A tyrosine sits on a loop of our target, the CENP-V/GFA domain-containing protein from Arthrodermataceae, in a site made of nonpolar side chains and a scattering of charged ones. Facing it is a minibinder of 90 residues.

Here is the target: MPLTAEDFNRAMAPSTDERRIYKGNCHCGNVRFTIKIAPLEQSKVVCCNCSSCVKHGYLLVYPRIEDVVFTHGSMDSMSEYRCATMSRPHKFCGNCGTPVMIQLEHGDTHHLRENIAVNIRTLEDVDEVLDKIQFQRFDGKNEIGEKYSLPPV

And here is the starting binder: QNETVLLEAEYEGEIMRLIPRNGKAVVEIGGREVLIGGNVVAEFDGNIVTIRDKKTDETVTIDVSKLKSKAAREFYDEVMFLIFLFEIHQ

This is the structural model for those sequences.
């Protein structure tokens, strides 16, 4: 049985069944949303060292799509970047440039299509709790077969 | 051998182990092992999950219906979490 989106969320925070609502927004406010997830200080917030995550400044959690509610803007109102032809869309505010989310719509062999990656740096007051978060460092830099290099011009 | 085991659980009278290896993790079940990295995929057939390294064809398998303890289920969930993280970050 594949992991459900809920099983994945439980794996992210196995120590608690508590769920909280966090508010998030891009810097200009054109994109505003809430997410419902486990408390950040009890979650495996992912800090990946791959070039994309480093350059975007991502610190990621993976709520279910149904637990992300836009109050202004939408998934479609954001700009997107894909770093390869089959890669996942990286969603950012086209006005202020804030990197917000990654859509997980690819991957034939698992069910993460029902989850979305959310950059916790977009959450209100997250700076006040960063020191309490136990980041799960993830070695994406050394785990992908080909190393990142600048494309030729 | 100075290996540190991250997680351990009983499965089918054997021990499943998640073992760090040079910034990666190995899943070991029943004398078989797979290094969890960017070339690994989980394949699902009913209750059977096959964890495959697509470059080497090495596999381990888990029958989810036989994960009877909390520790065995937590082991499975952690392994799947790691596999999906690599798939997400490609």
């Amino acid at each position: 049985m594949p992991l459900t989106a809920e099983d994945f969320n439980r794996a992210m925070a196995p120590s608690t069944d508590e769920r909280r609502i966090y508010k998030g927004n891009c810097h200009c406010g054109n994109v505003r949303f809430t997410i419902k997830i486990a408390p950040l200080e009890q979650s495996k917030v992912v800090c990946c060292n791959c070039s994309s995550c480093v350059k975007h400044g991502y610190l990621l959690v993976y709520p279910r799509i149904e637990d992300v509610v836009f109050t202004h803007g939408s998934m479609d109102s954001m700009s997107e970047y894909r770093c390869a032809t089959m890669s996942r869309p990286h969603k950012f505010c086209g006005n202020c440039g804030t990197p917000v989310m990654i859509q997980l719509e690819h991957g034939d062999t698992h069910h993460l299509r029902e989850n979305i990656a959310v950059n916790i740096r977009t959450l209100e007051d997250v700076d006040e709790v960063l020191d309490k978060i136990q980041f799960q460092r993830f070695d994406g830099k050394n785990e992908i077969g080909e190393k990142y290099s600048l494309p030729p011009v | 051998q100075n290996e540190t085991v991250l997680l351990e659980a009983e499965y089918e009278g054997e021990i499943m182990r998640l073992i760090p290896r040079n910034g990666k993790a190995v899943v070991e079940i029943g004398g078989r092992e797979v290094l969890i990295g960017g070339n690994v995929v989980a394949e699902f057939d009913g209750n059977i999950v096959t964890i495959r390294d697509k470059k080497t064809d090495e596999t381990v398998t888990i029958d989810v219906s036989k994960l009877k303890s909390k520790a065995a289920r937590e082991f499975y969930d952690e392994v799947m979490f790691l596999i999906f993280l690599f798939e997400i970050h490609q």

That tyrosine is the target's Y62, and the binder's helix meets it with L85, I88 and H89. The same helix reaches the target's L3, F8 and F138, while the binder's strands touch the target's N-terminus and E143. All the structures here are predictions, and the effect of each swap is inferred from the modelled interface, with nothing measured. Each round changes the best design so far, which we call the parent sequence.

We begin with L82->R, on the binder's helix, and it ranks better. The leucine only grazes the target's Q136 and F138, and the arginine finds no lasting partner. Contacts shift elsewhere, with the binder's F81 gaining the target's Q136, but they offer no clear explanation. R82 joins the parent sequence.

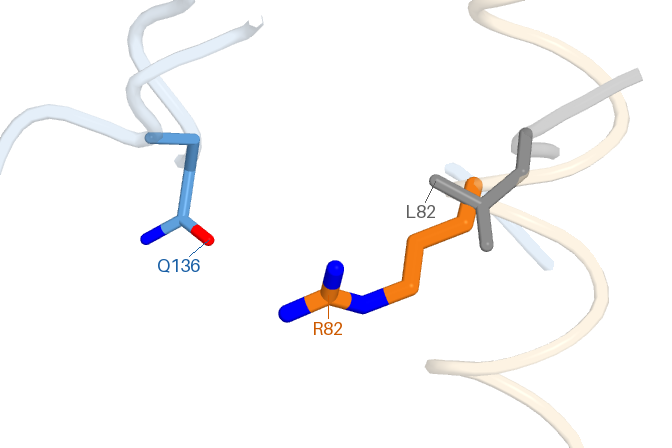
L82->R beside the target's Q136, with the old side chain in gray, the new one in orange and the target's residues in blue. The close-ups each come from a single predicted structure, whose polar contacts are dashed; the text counts only contacts that most of the models share.

A turn along the helix, F86->S is predicted to be tolerated. The phenylalanine lies against the target's F138 and E143, whereas serine just brushes F138. That packing appears dispensable, but with nothing gained we keep F86.

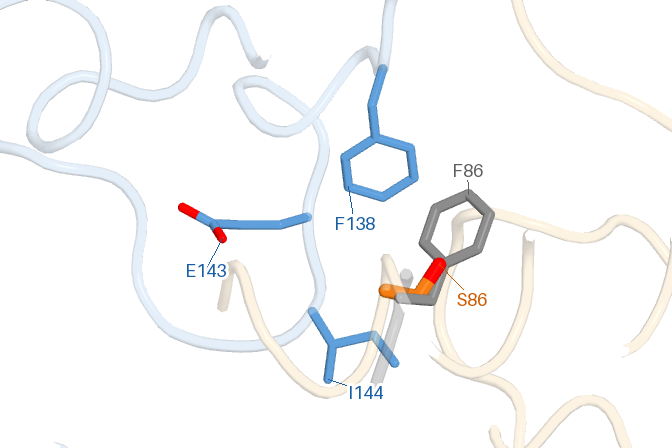
F86->S with the target's F138, E143 and I144.

E78->D, also on the helix, ranks about the same. Glutamate makes only glancing contact with the target's Q136, so there is probably little to lose when the shorter aspartate falls out of reach. E78 stays.

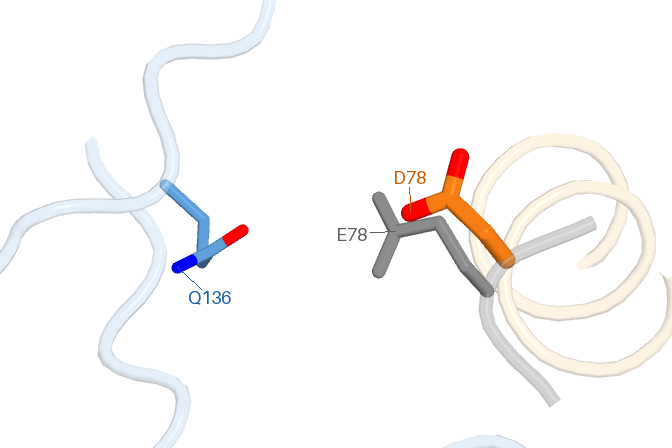
E78->D near the target's Q136.

With F84->K, predicted binding is far weaker. This helix phenylalanine nestles among the target's L3, D7, F8, A11 and H111, and with lysine the binder cannot be placed reliably. The likely cost is trading a broad ring for a charge in mostly nonpolar surroundings. We keep F84.

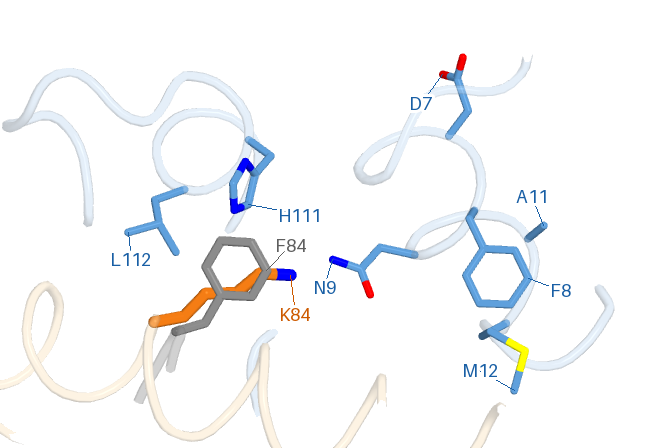
F84->K among target residues including D7, F8, A11 and H111.

Next door, L85->F ranks worse. Leucine rests on the target's V46, Y62 and F138. Phenylalanine exchanges Y62 for C48, and the binder's H89 loses its packing against the target's C48 and F138. The larger ring may be crowding out its neighbor, and the swap is dropped.

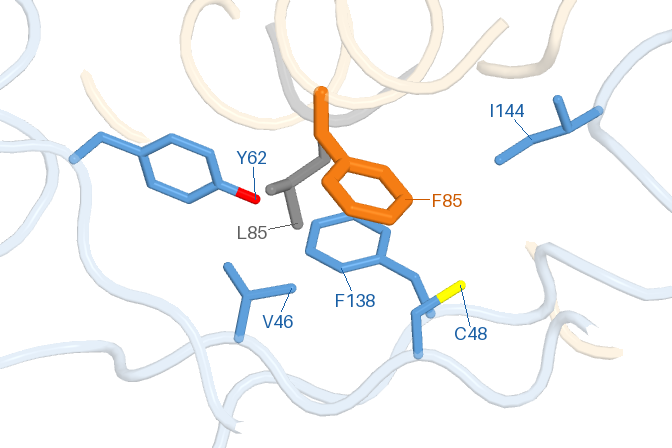
L85->F with the target's V46, C48, Y62 and F138.

At the same position, L85->K is predicted to bind far worse. No dependable complex emerges, so there are no new contacts to read. Presumably the nonpolar patch that holds leucine cannot compensate a charged amine for the water it sheds. L85 remains.

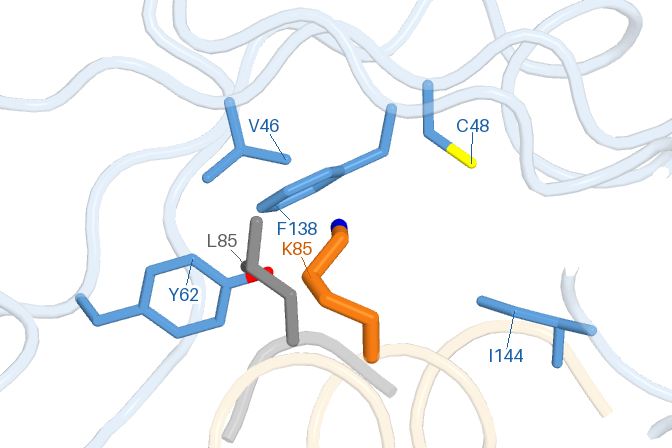
L85->K with the target's V46, Y62, F138 and I144.

The next round, F81->E, is predicted to be severely damaging. From the helix, the phenylalanine leans on the target's M12, K44 and Q136, and with glutamate the binder's placement becomes uncertain. A nearby lysine might seem to invite an acid, but its long hydrocarbon stem also offers a ring somewhere to pack.

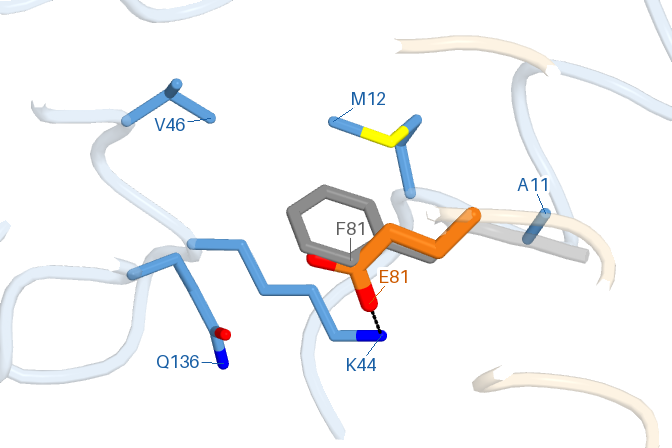
F81->E beside the target's M12, K44 and Q136.

The shorter acid, F81->D, also ranks far worse, again without a trustworthy pose. Since neither length serves, we can infer that the trouble is the missing ring, the added charge, or both. The parent sequence keeps F81.

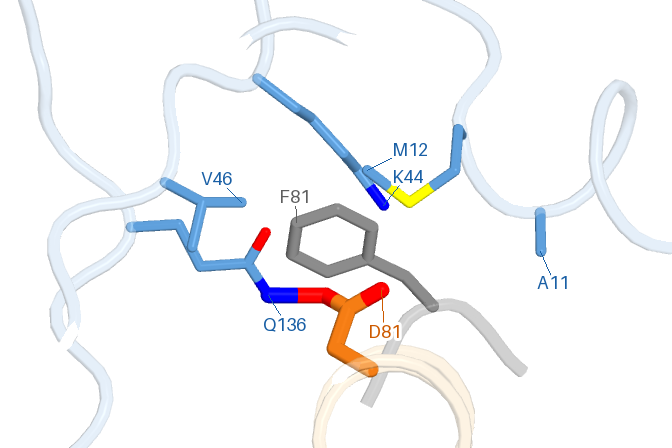
F81->D beside the target's A11, M12, K44, V46 and Q136.

Now to the binder's fifth strand, where F44->R is predicted to bind far better. Phenylalanine touches the target's L3. Arginine instead forms a salt bridge with the target's D7, and its backbone hydrogen bonds to that of M1. Meanwhile the binder's M80 takes up the packing against L3, so the design seems to gain polar contacts while keeping that leucine covered. We carry R44 forward.

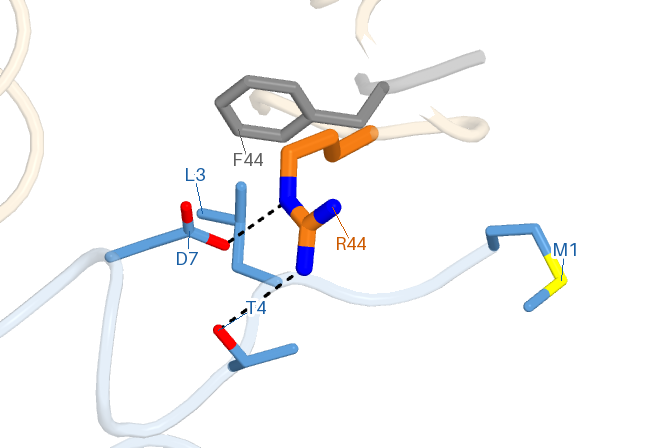
F44->R with the target's M1, L3, T4 and D7.

On the second strand, P20->K is predicted to be advantageous. Proline has no consistent contact with the target, while lysine pairs with its acidic D139 and E143. The binder's R82 and the backbone of its G23 now engage E143 as well. Complementary charge plausibly outweighs some packing lost along the helix, and K20 enters the parent sequence.

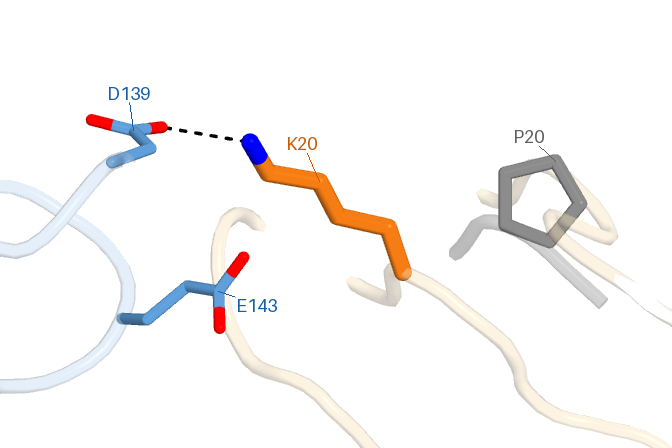
P20->K with the target's D139 and E143.

Back on the helix, Y76->K ranks far worse. Tyrosine lies against the target's R10, and the lysine variant has no reliable pose. An aromatic ring is a good partner for arginine, so losing it may matter, as may bringing like charges together. Y76 stays.

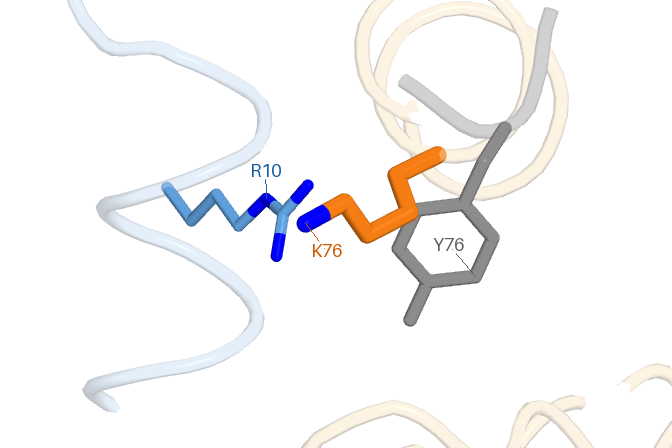
Y76->K near the target's R10, with the variant laid onto the earlier design's pose.

Near the end of the helix, I88->T weakens predicted binding. Threonine touches the target's F8, Y62 and L104 just as isoleucine does, but the binder's H89 loses its hydrogen bond to Y62. A smaller, more polar side chain probably fills this hydrophobic spot less well, so we retain I88.

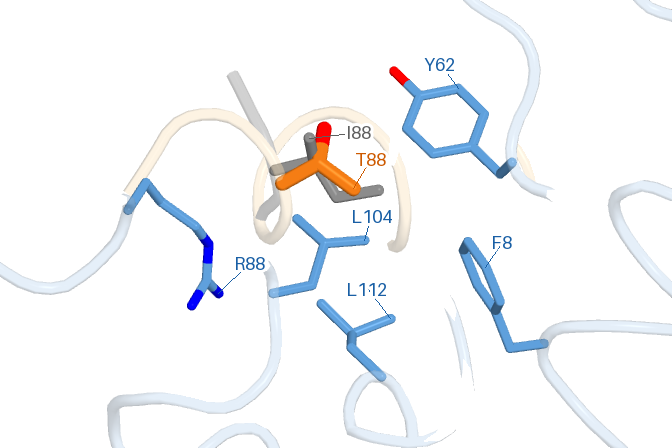
I88->T among the target's F8, Y62, L104 and L112.

L85->V leaves the ranking essentially unchanged. Valine holds on to the target's V46 and F138 and lets go of Y62. Elsewhere the binder's F81 gains packing and its K20 loses its salt bridges. Taken with phenylalanine and lysine, this suggests that position 85 suits a modestly sized aliphatic side chain. The parent sequence keeps leucine.

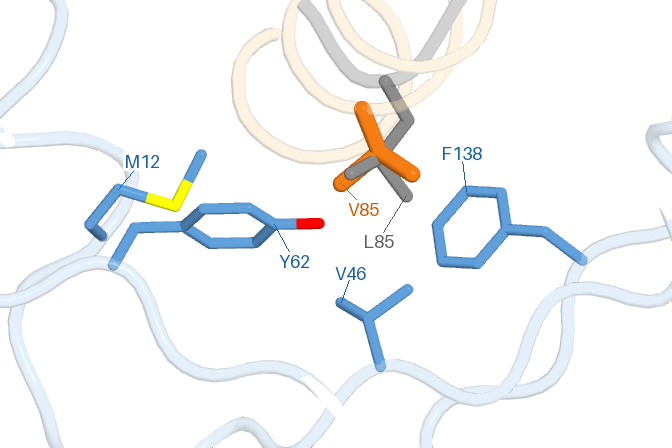
L85->V with the target's M12, V46, Y62 and F138.

Y76->D is predicted to bind far worse. The binder adopts a different pose, in which the packing against the target's R10 is gone and aspartate merely skims N9. Both charges have now fared badly here, which points to the tyrosine itself as the useful feature, and we keep it.

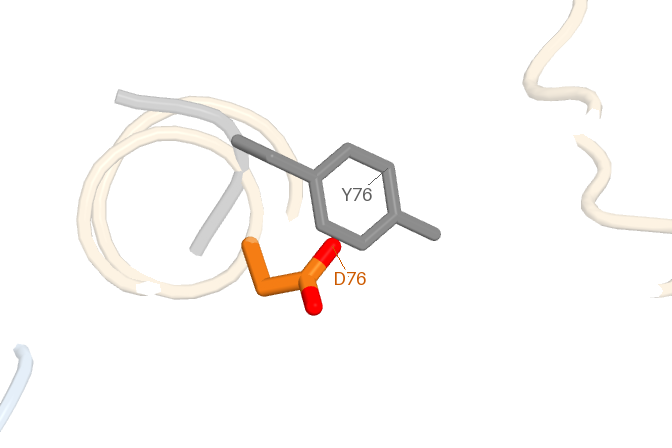
Y76->D, with the old binder laid onto the new pose and no target residue close enough to draw.

In the following round, M80->F on the helix ranks far worse. Both side chains touch the target's L3, so the contacts do not explain the drop. Perhaps a rigid ring cannot fit where flexible methionine does. M80 is retained.

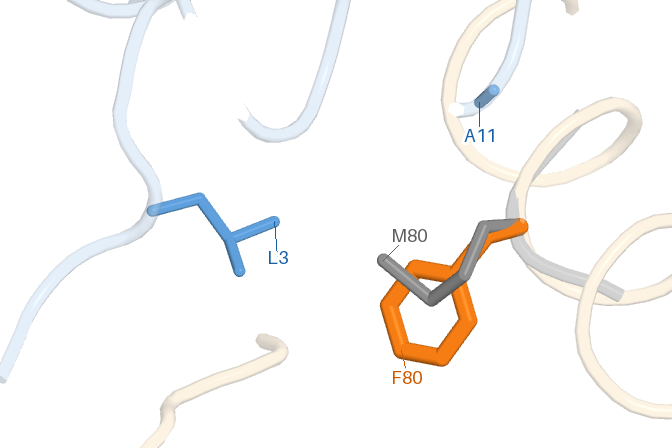
M80->F beside the target's L3 and A11.

A charge reversal on the helix, D77->K, is predicted to be tolerated. Aspartate forms a salt bridge with the target's R10. Lysine instead lies along the target's A11 and A13 and hydrogen bonds to the A13 backbone, though it approaches the like charge of K44. Gains and losses may cancel, and D77 stays.

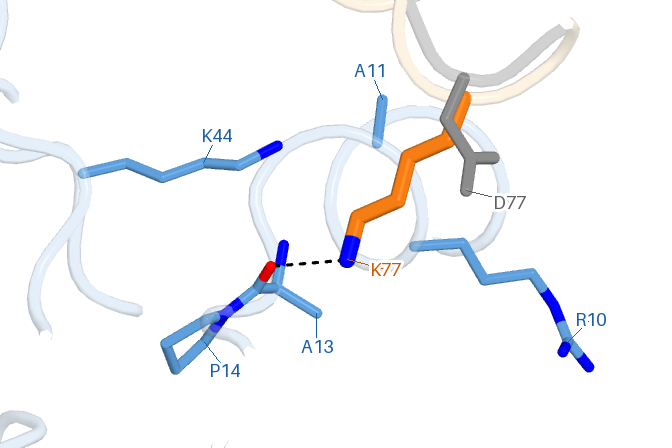
D77->K with the target's R10, A11, A13 and K44.

R44->F restores the starting residue, and predicted binding is much weaker. Phenylalanine returns to the target's L3 and keeps the backbone hydrogen bond to M1, but the salt bridge to D7 disappears, as does packing by the binder's E43 and M80. This argues that the backbone bond alone does not account for arginine's advantage. We stay with R44.

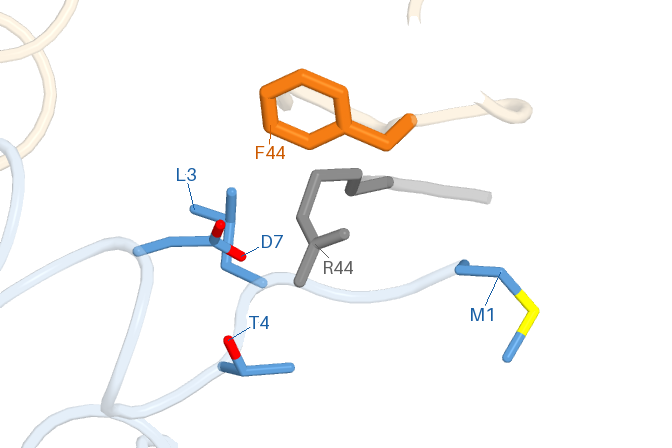
R44->F with the target's M1, L3, T4 and D7.

E87->Y, on the helix, ranks worse. Glutamate sits against the target's T109 and H111 and hydrogen bonds to the histidine. Tyrosine still touches H111 and preserves a backbone hydrogen bond with the target's R88, but loses T109 and the bond to H111. A carboxylate seems the better match for this polar spot, so E87 remains.

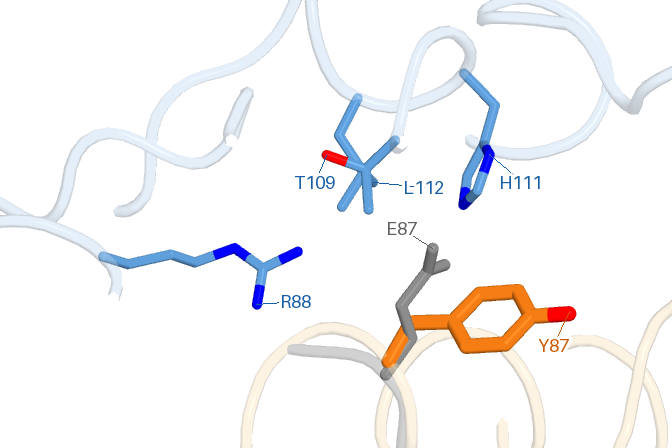
E87->Y with the target's R88, T109, H111 and L112.

The best design overall carries P20->K/F44->R/L82->R. It ranks far better than the start, and its interface is predicted with confidence.

Here is its sequence: QNETVLLEAEYEGEIMRLIKRNGKAVVEIGGREVLIGGNVVAERDGNIVTIRDKKTDETVTIDVSKLKSKAAREFYDEVMFRIFLFEIHQ

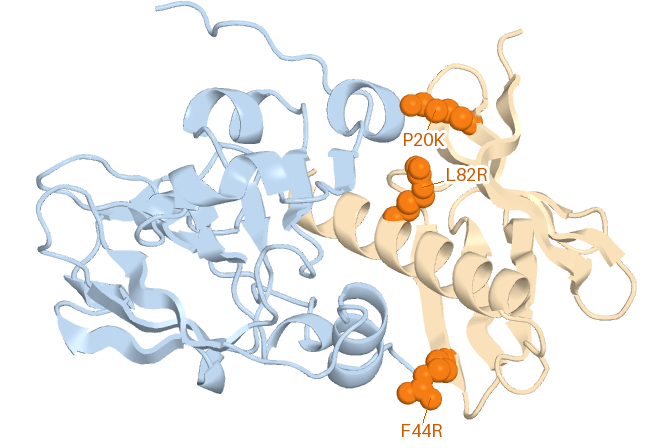
The whole final complex, with the target in pale blue, the binder in pale orange and the side chains that differ from the start as orange spheres.

So what does this target want? The predictions favor a helix with a well-fitted nonpolar face. That means aromatic rings at binder positions 76, 81 and 84, which meet the target at R10, around M12 and around F8, respectively. It also means methionine at 80 against the target's L3, leucine or valine at 85 against V46 and F138, and isoleucine at 88 beside Y62.

Around that face, they favor matched polar partners: above all arginine at binder position 44 for the target's D7, then lysine at 20 for D139 and E143, and glutamate at 87 for H111. Arginine is also preferred at 82, for less clear reasons, while binder positions 77, 78 and 86 accept the swaps tried. What the predictions advise against is a charge at 76, 81, 84 or 85, a phenylalanine at 44, 80 or 85, a tyrosine at 87, and a small polar residue at 88.